Antibody replacements against a DUF1652 domain-containing protein

The target is a DUF1652 domain-containing protein from Pseudomonadaceae: MNPPSCHDVAELLHRSYPLFDFTCDRQEDGRYLISLQSRYTSTPRTNVIGIHGNELRTDRQVRDLGMELICGLM

The starting antibody Fv, with VH and VL each numbered sequentially: VH: QVQLQQSGGGSVKPGGSLKLSCSASGFTSRYYKMSWVRQTPEKRLEWVASMNMLGATNYPDTVKGRFTISRDTVKNIVYLQMSSLRSEDTAMYYCVRITSFILYWGQGTTVTVSS VL: DVLLTQTPLSLPVSLGEQASISCRSSQSVLVFDGLNLLEWYLQKPGQSPKLLIYKVSNRYSGVPDRFSGSGSGTDFTLKISRVEAEDLGIYYCFQLGEKSLTFGGGTKLEIK

Every structure and binding outcome here comes from computation, with no experimental measurement behind it.

VH R30K+S100T alters Arg30, which has no lasting target contact, and Ser100, which grazes target Asp64, Met67, Glu68 and Cys71. Is a gain, a loss or no change predicted? A loss, so the starting design remains the parent, the best design so far. Thr100 meets target Met67, but VH Phe101 loses Met67, Cys71 and Met74. The added methyl group may displace its neighbour, though Lys30 could also contribute.

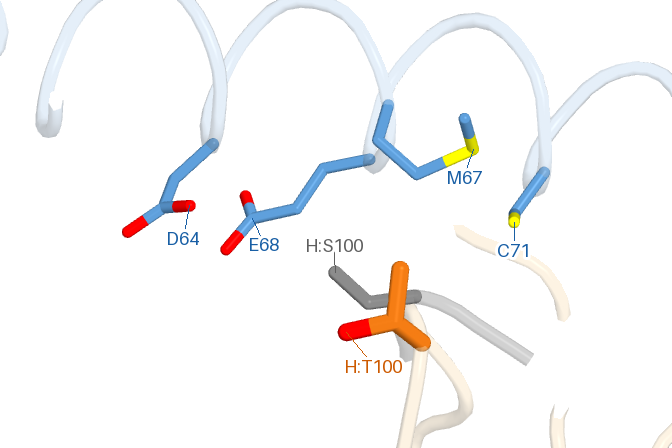
VH S100T is shown with the old side chain gray, the new one orange, and target Asp64, Met67, Glu68 and Cys71 blue. Dashes in these pictures mark polar contacts in a single prediction; the discussion ignores those that don't recur across predictions.

VH Met53 lies against target Gly72 and Leu73 and shares a backbone hydrogen bond with Gly72. Does VH M53Q give better predicted affinity than the parent has? No, far poorer. The candidate cannot be placed reliably on the target. Glutamine is about as long as methionine, so its polar amide is probably what suits this nonpolar patch badly.

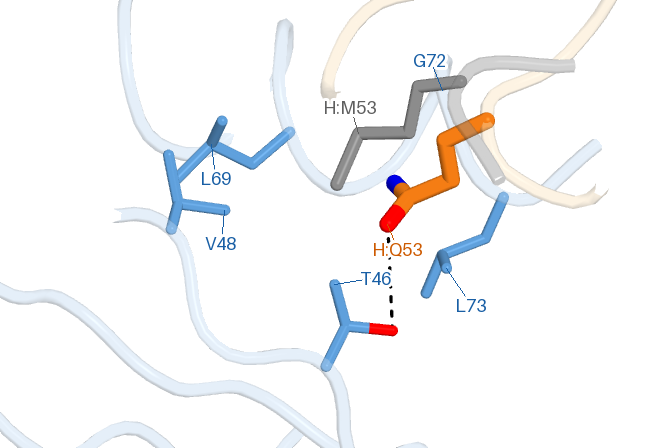
VH M53Q is shown with target Thr46, Val48, Leu69, Gly72 and Leu73.

VH Thr99 rests on target Glu68, while VH Phe101 covers target Met67, Cys71 and Met74. With VH T99R+F101L, would the binder be expected to hold on more firmly? No, much less firmly. No dependable binding arrangement emerges. Arginine may be too large here despite the nearby negative charge, or leucine may cover too little of the target helix.

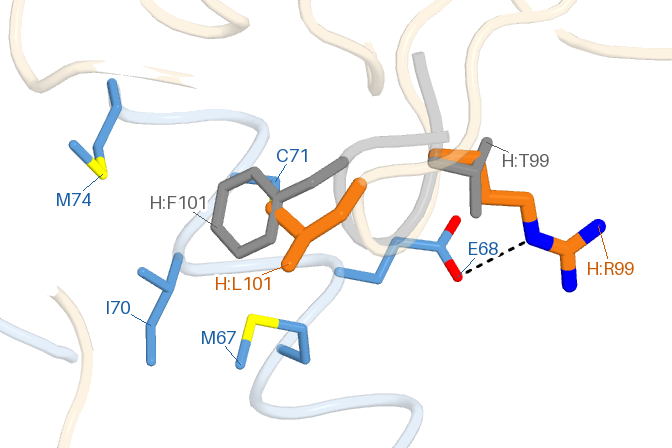
VH T99R+F101L is shown with target Met67, Glu68, Ile70, Cys71 and Met74.

VH T99A + VL E98L changes the threonine against target Glu68 and a glutamate that just brushes target Met74. Is it predicted to impair binding? Yes, severely. The modelled complex is too uncertain to show why. Alanine offers less packing surface and leucine removes a charge, and either could matter.

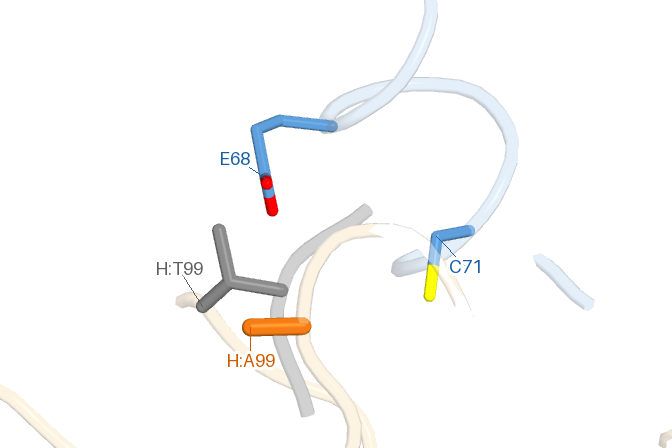
VH T99A is shown with target Glu68 and Cys71.

VH Y31D+F101I replaces a tyrosine that skims target Glu68, Leu69 and Gly72, along with the ring covering target Met67, Cys71 and Met74. Gain, loss or no change in predicted binding? A loss. The new contacts cannot be assigned with confidence. Both aromatic rings are gone, and Asp31 may also be repelled by target Glu68.

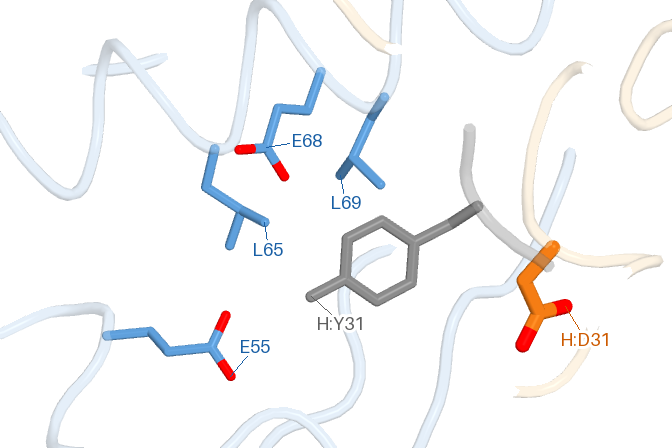
VH Y31D is shown with target Glu55, Leu65, Glu68 and Leu69.

VH F101W + VL F32L enlarges the ring on target Met67, Cys71 and Met74 and removes the one touching target Phe20, Tyr40, Ile70 and Met74. Is the computed affinity better than the parent's? Yes, and this candidate becomes the parent. Trp101 keeps the same partners, while Leu32 settles on target Met67 and Ile70. VH Ser29 gains a hydrogen bond to target Glu68, and VH Tyr31 meets Leu65 and Glu68, as VH Tyr32 and Thr99 release Glu68. The smaller leucine may let the antibody sit better along the helix, although this pair does not separate the two effects.

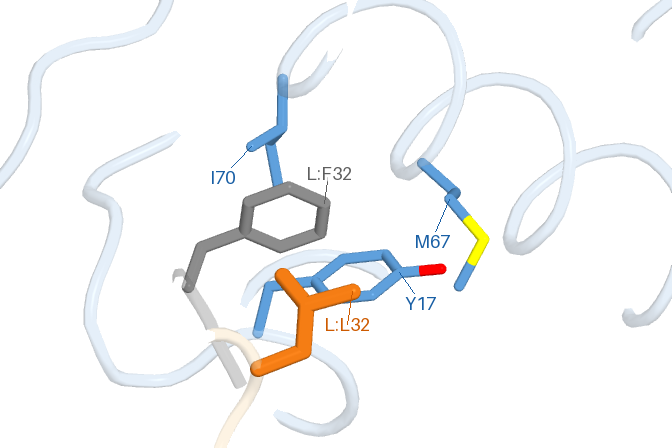
VL F32L is shown with target Tyr17, Met67 and Ile70, with the earlier binder superimposed on the new pose.

VH Met53 now contacts target Val48, Leu69, Gly72 and Leu73, and VH Trp101 covers target Met67, Cys71 and Met74. Would VH M53T+W101F give a firmer predicted hold? No, a much weaker one. Phe101 retains the tryptophan's partners. Thr53 keeps the backbone bond to Gly72 and adds a hydrogen bond there, but no longer reaches Val48, Leu69 or Leu73. That lost hydrophobic contact is the likelier cause.

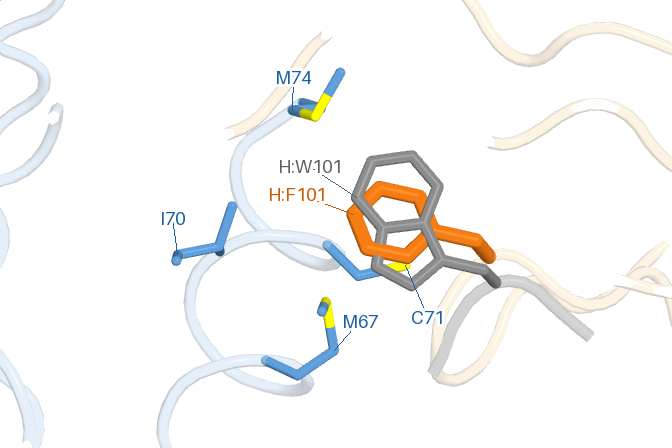
VH W101F is shown with target Met67, Ile70, Cys71 and Met74.

VH Ser100 lightly touches target Asp64, Glu68 and Cys71, as VL Glu98 does target Thr41, Thr43 and Met74. Does VH S100T + VL E98A impair modelled binding? Yes, greatly. No trustworthy placement is found. Threonine may crowd the helix, and alanine cannot offer side-chain hydrogen bonds to the target threonines, but neither replacement is tested alone.

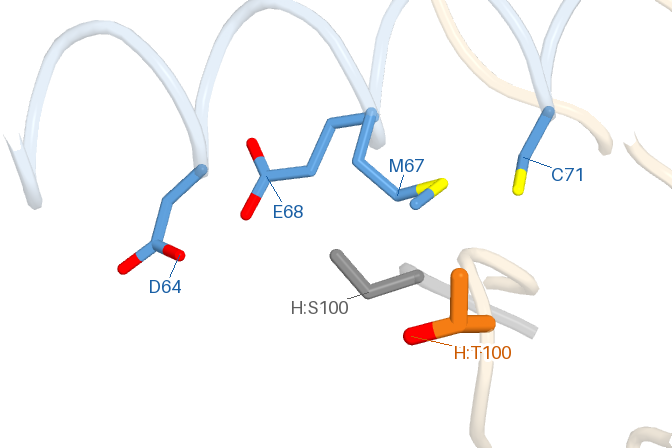
VH S100T is shown with target Asp64, Met67, Glu68 and Cys71.

VH Tyr31 hydrogen-bonds to target Glu55 and lies against Leu65, Glu68 and Leu69, while VL Leu101 has no consistent target contact. Is a gain, a loss or no change expected from VH Y31F + VL L101E? A large loss. The binder shifts, Phe31 moves to target Val48 and Ile49, and VH Trp101 leaves target Met67 and Cys71. The tyrosine hydroxyl may help set the binding orientation. Glu101 makes no lasting target contact, but its charge could disturb the antibody itself.

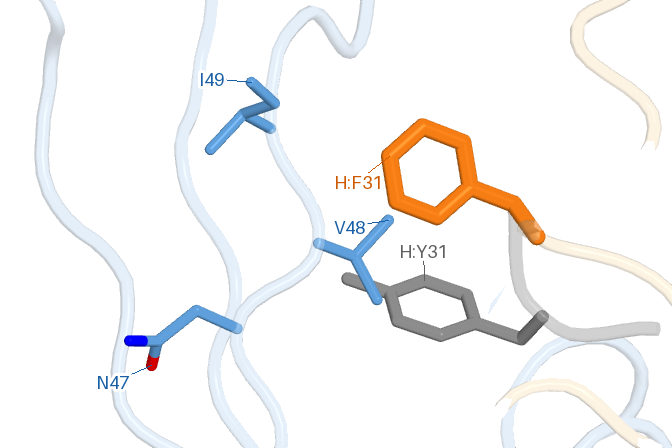
VH Y31F is shown with target Asn47, Val48 and Ile49, with the earlier binder superimposed on the new pose.

VH Lys33 hydrogen-bonds to the backbone of target Met74, and VL Leu96 grazes target Cys71 and Met74. With VH K33R + VL L96Y, would the modelled grip be firmer? No, far weaker. Arg33 touches Met74 without the hydrogen bond, Tyr96 finds no stable partner, and VH Ser29 and Tyr31 lose contacts with the helix. The space around the end of the target chain may not accommodate these bulkier groups.

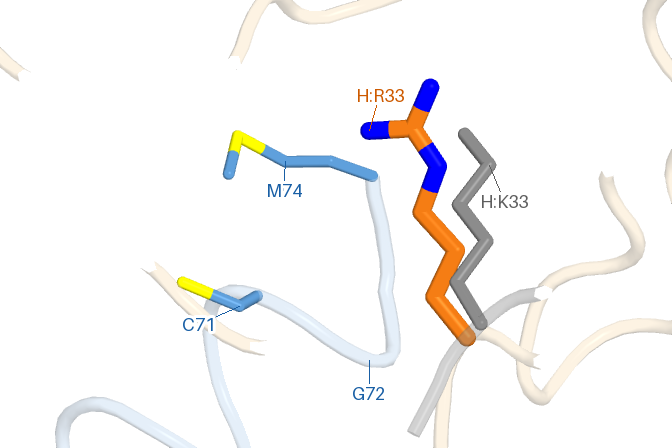
VH K33R is shown with target Cys71, Gly72 and Met74.

VH Arg30 now hydrogen-bonds to the backbone of target Ile49 and Gly50, while VH Met53 spans target Val48, Leu69, Gly72 and Leu73. Does VH R30Y+M53T improve predicted affinity? No, it is far poorer. Tyr30 gives up the bonds to the strand and only brushes target Glu68. Thr53 bonds to Gly72 and touches Leu73 but misses Val48 and Leu69, and VH Asn52 stops packing against Leu73. Both replacements plausibly remove useful anchors.

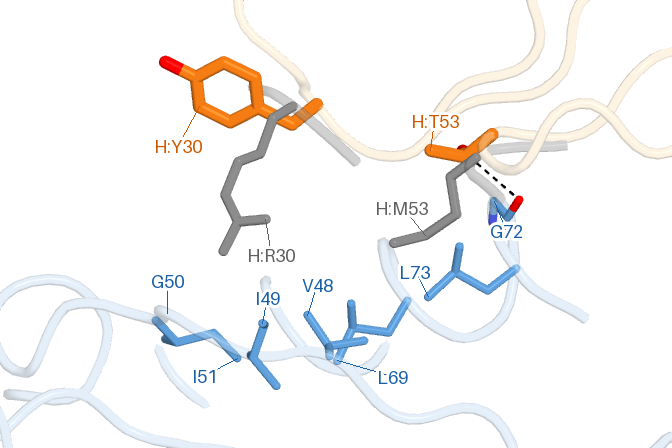
VH R30Y+M53T is shown with target Val48, Ile49, Gly50, Ile51, Leu69, Gly72 and Leu73.

Neither VH Met34 nor VH Thr99 keeps regular contact with the target in this parent. Is VH M34D+T99I predicted to impair binding? No, it improves predicted binding, and both replacements pass into the new parent. Ile99 and its neighbour VH Ser100 now press against target Glu68, while Asp34 stays out of contact. Isoleucine may fit the nonpolar stem of the glutamate better than threonine does, though an indirect effect of Asp34 cannot be excluded.

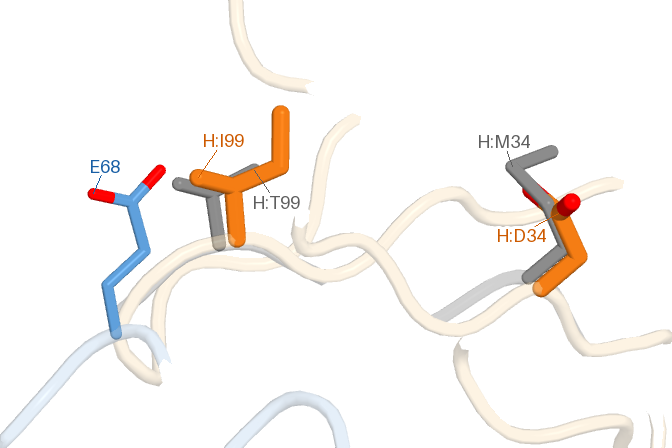
VH M34D+T99I is shown with target Glu68.

VH Trp101 covers target Met67, Cys71 and Met74 and now also hydrogen-bonds to the Met67 backbone. Gain, loss or no change in computed binding from VH W101F alone? A gain, making this candidate the parent. Phe101 gives up the hydrogen bond but keeps the packing and adds target Ile70, so the smaller ring seems to fit better. Although the parents differ, this suggests that VL F32L drove the earlier gain alongside tryptophan, and that VH M53T caused the loss when paired with W101F.

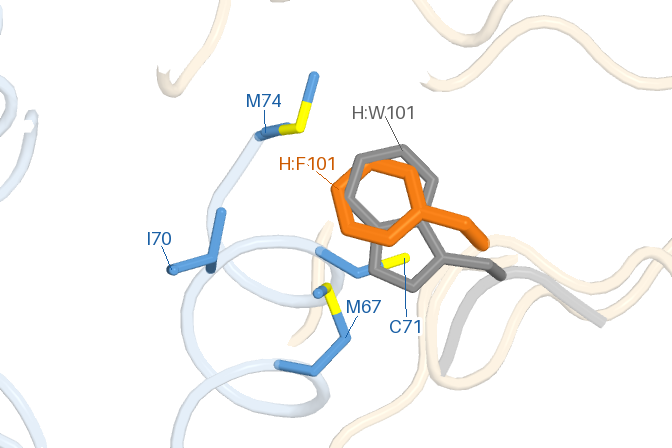
VH W101F is shown with target Met67, Ile70, Cys71 and Met74.

VH F101W + VL L30D changes the ring on target Met67, Ile70, Cys71 and Met74 and a leucine that skims target Leu19. Is predicted affinity better than the parent's? No, poorer. Trp101 retains only Met67, Asp30 has no steady partner, and VH Ser29 loses its bond to target Glu68. This agrees with a preference for phenylalanine, though the new charge may add to the cost.

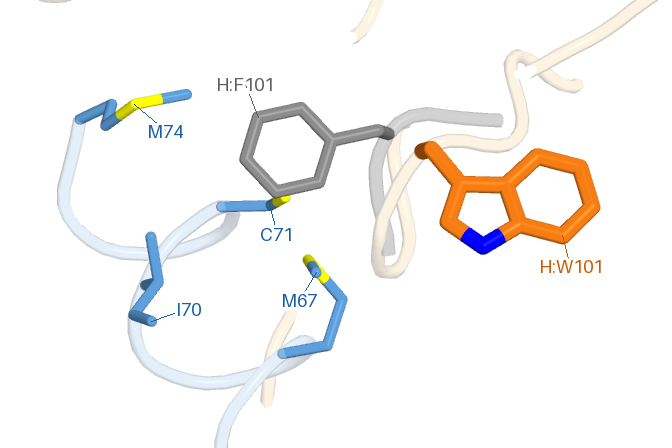
VH F101W is shown with target Met67, Ile70, Cys71 and Met74.

VL Val56 makes no sustained contact with the target. Would VL V56T be expected to make the binder hold more firmly? No, about as firmly as before, and the parent stays. Thr56 is also out of reach, which probably explains why a polar group of similar size is tolerated. New contacts from VL Leu30 to target Met74 and from VL Asp33 to target Tyr17 bring no clear benefit.

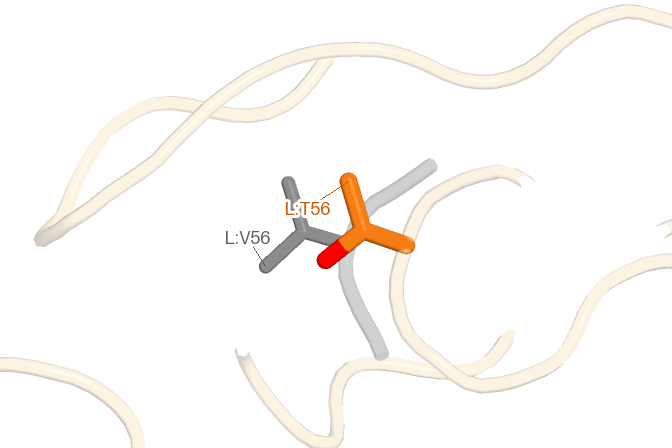
VL V56T is shown with no target residue near enough to draw.

VL Leu96 rests against target Met74 in this parent. Does VL L96M impair predicted binding? No, it is left about the same, and the parent is kept. Met96 touches target Cys71 as well as Met74, so the two flexible nonpolar side chains appear to serve equally well.

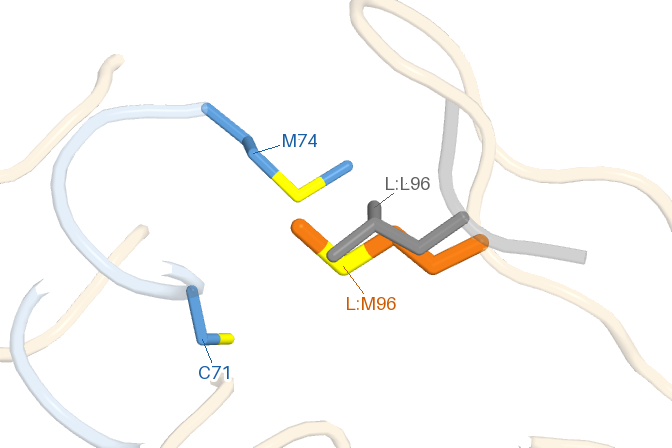
VL L96M is shown with target Cys71 and Met74.

VL L96M+G97L changes that same leucine on target Met74 and a glycine that only grazes it. Is the prediction a gain, a loss or no change? Essentially no change, so neither replacement is kept. Met96 again reaches target Cys71 and Met74, while Leu97 still only brushes Met74, suggesting that its added bulk goes unused. VL Asp33 gains target Pro18 and Leu19, but VH Ser29 loses its bond to target Glu68.

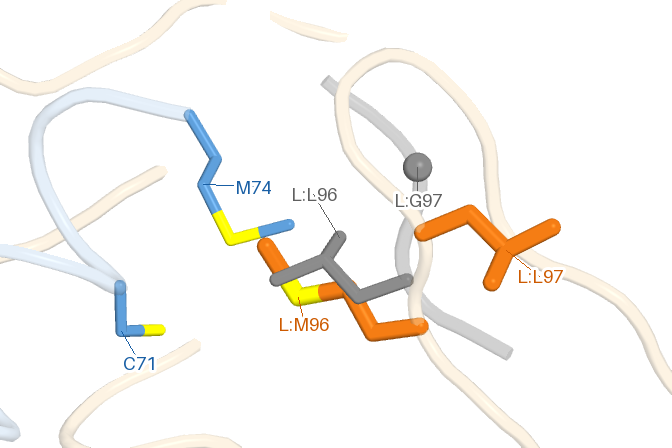
VL L96M+G97L is shown with target Cys71 and Met74.

The best design overall carries VH M34D+T99I and VL F32L, with VH position 101 back at phenylalanine. Its interface is modelled with confidence, and it is predicted to bind far better than the starting design.

Its sequence is: VH: QVQLQQSGGGSVKPGGSLKLSCSASGFTSRYYKDSWVRQTPEKRLEWVASMNMLGATNYPDTVKGRFTISRDTVKNIVYLQMSSLRSEDTAMYYCVRIISFILYWGQGTTVTVSS VL: DVLLTQTPLSLPVSLGEQASISCRSSQSVLVLDGLNLLEWYLQKPGQSPKLLIYKVSNRYSGVPDRFSGSGSGTDFTLKISRVEAEDLGIYYCFQLGEKSLTFGGGTKLEIK

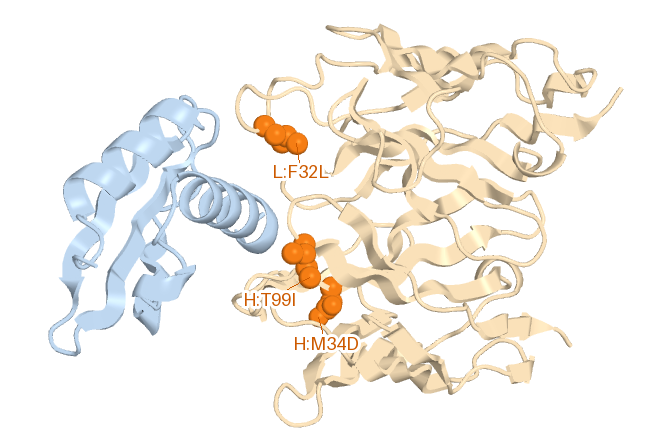
The whole final complex is shown with the target pale blue, the binder pale orange and the side chains that differ from the start as orange spheres.

The predictions favor well-fitted nonpolar side chains along the target's last helix and chain end. At VH 101, phenylalanine suits target Met67, Ile70, Cys71 and Met74 better than tryptophan does. At VH 53, the long methionine reaches target Val48, Gly72 and Leu73, with VH Leu54 also on Leu73. Isoleucine at VH 99 and leucine at VL 32 belong to the favored design, although each arrives as half of a pair, as does VH Asp34. Either leucine or methionine serves at VL 96, against target Met74.

Around this core, the predictions favor keeping the hydrogen bonds. VH Ser29 bonds to target Glu68, VH Arg30 to the backbone of target Ile49 and Gly50, and VH Tyr31 to target Glu55. VH Lys33 and Asn52 hold the target backbone at Met74 and Leu73 respectively, and VL Glu98 reaches target Thr41 and Thr43.

The clearest thing to avoid is a polar side chain at VH 53. On the weaker evidence of paired replacements, the predictions also disfavor threonine at VH 100, arginine or alanine at VH 99, a nonaromatic residue at VH 101, and replacing VH Arg30, Tyr31 or Lys33 or VL Glu98. Extra contacts at the light chain's edge of the interface bring little predicted benefit.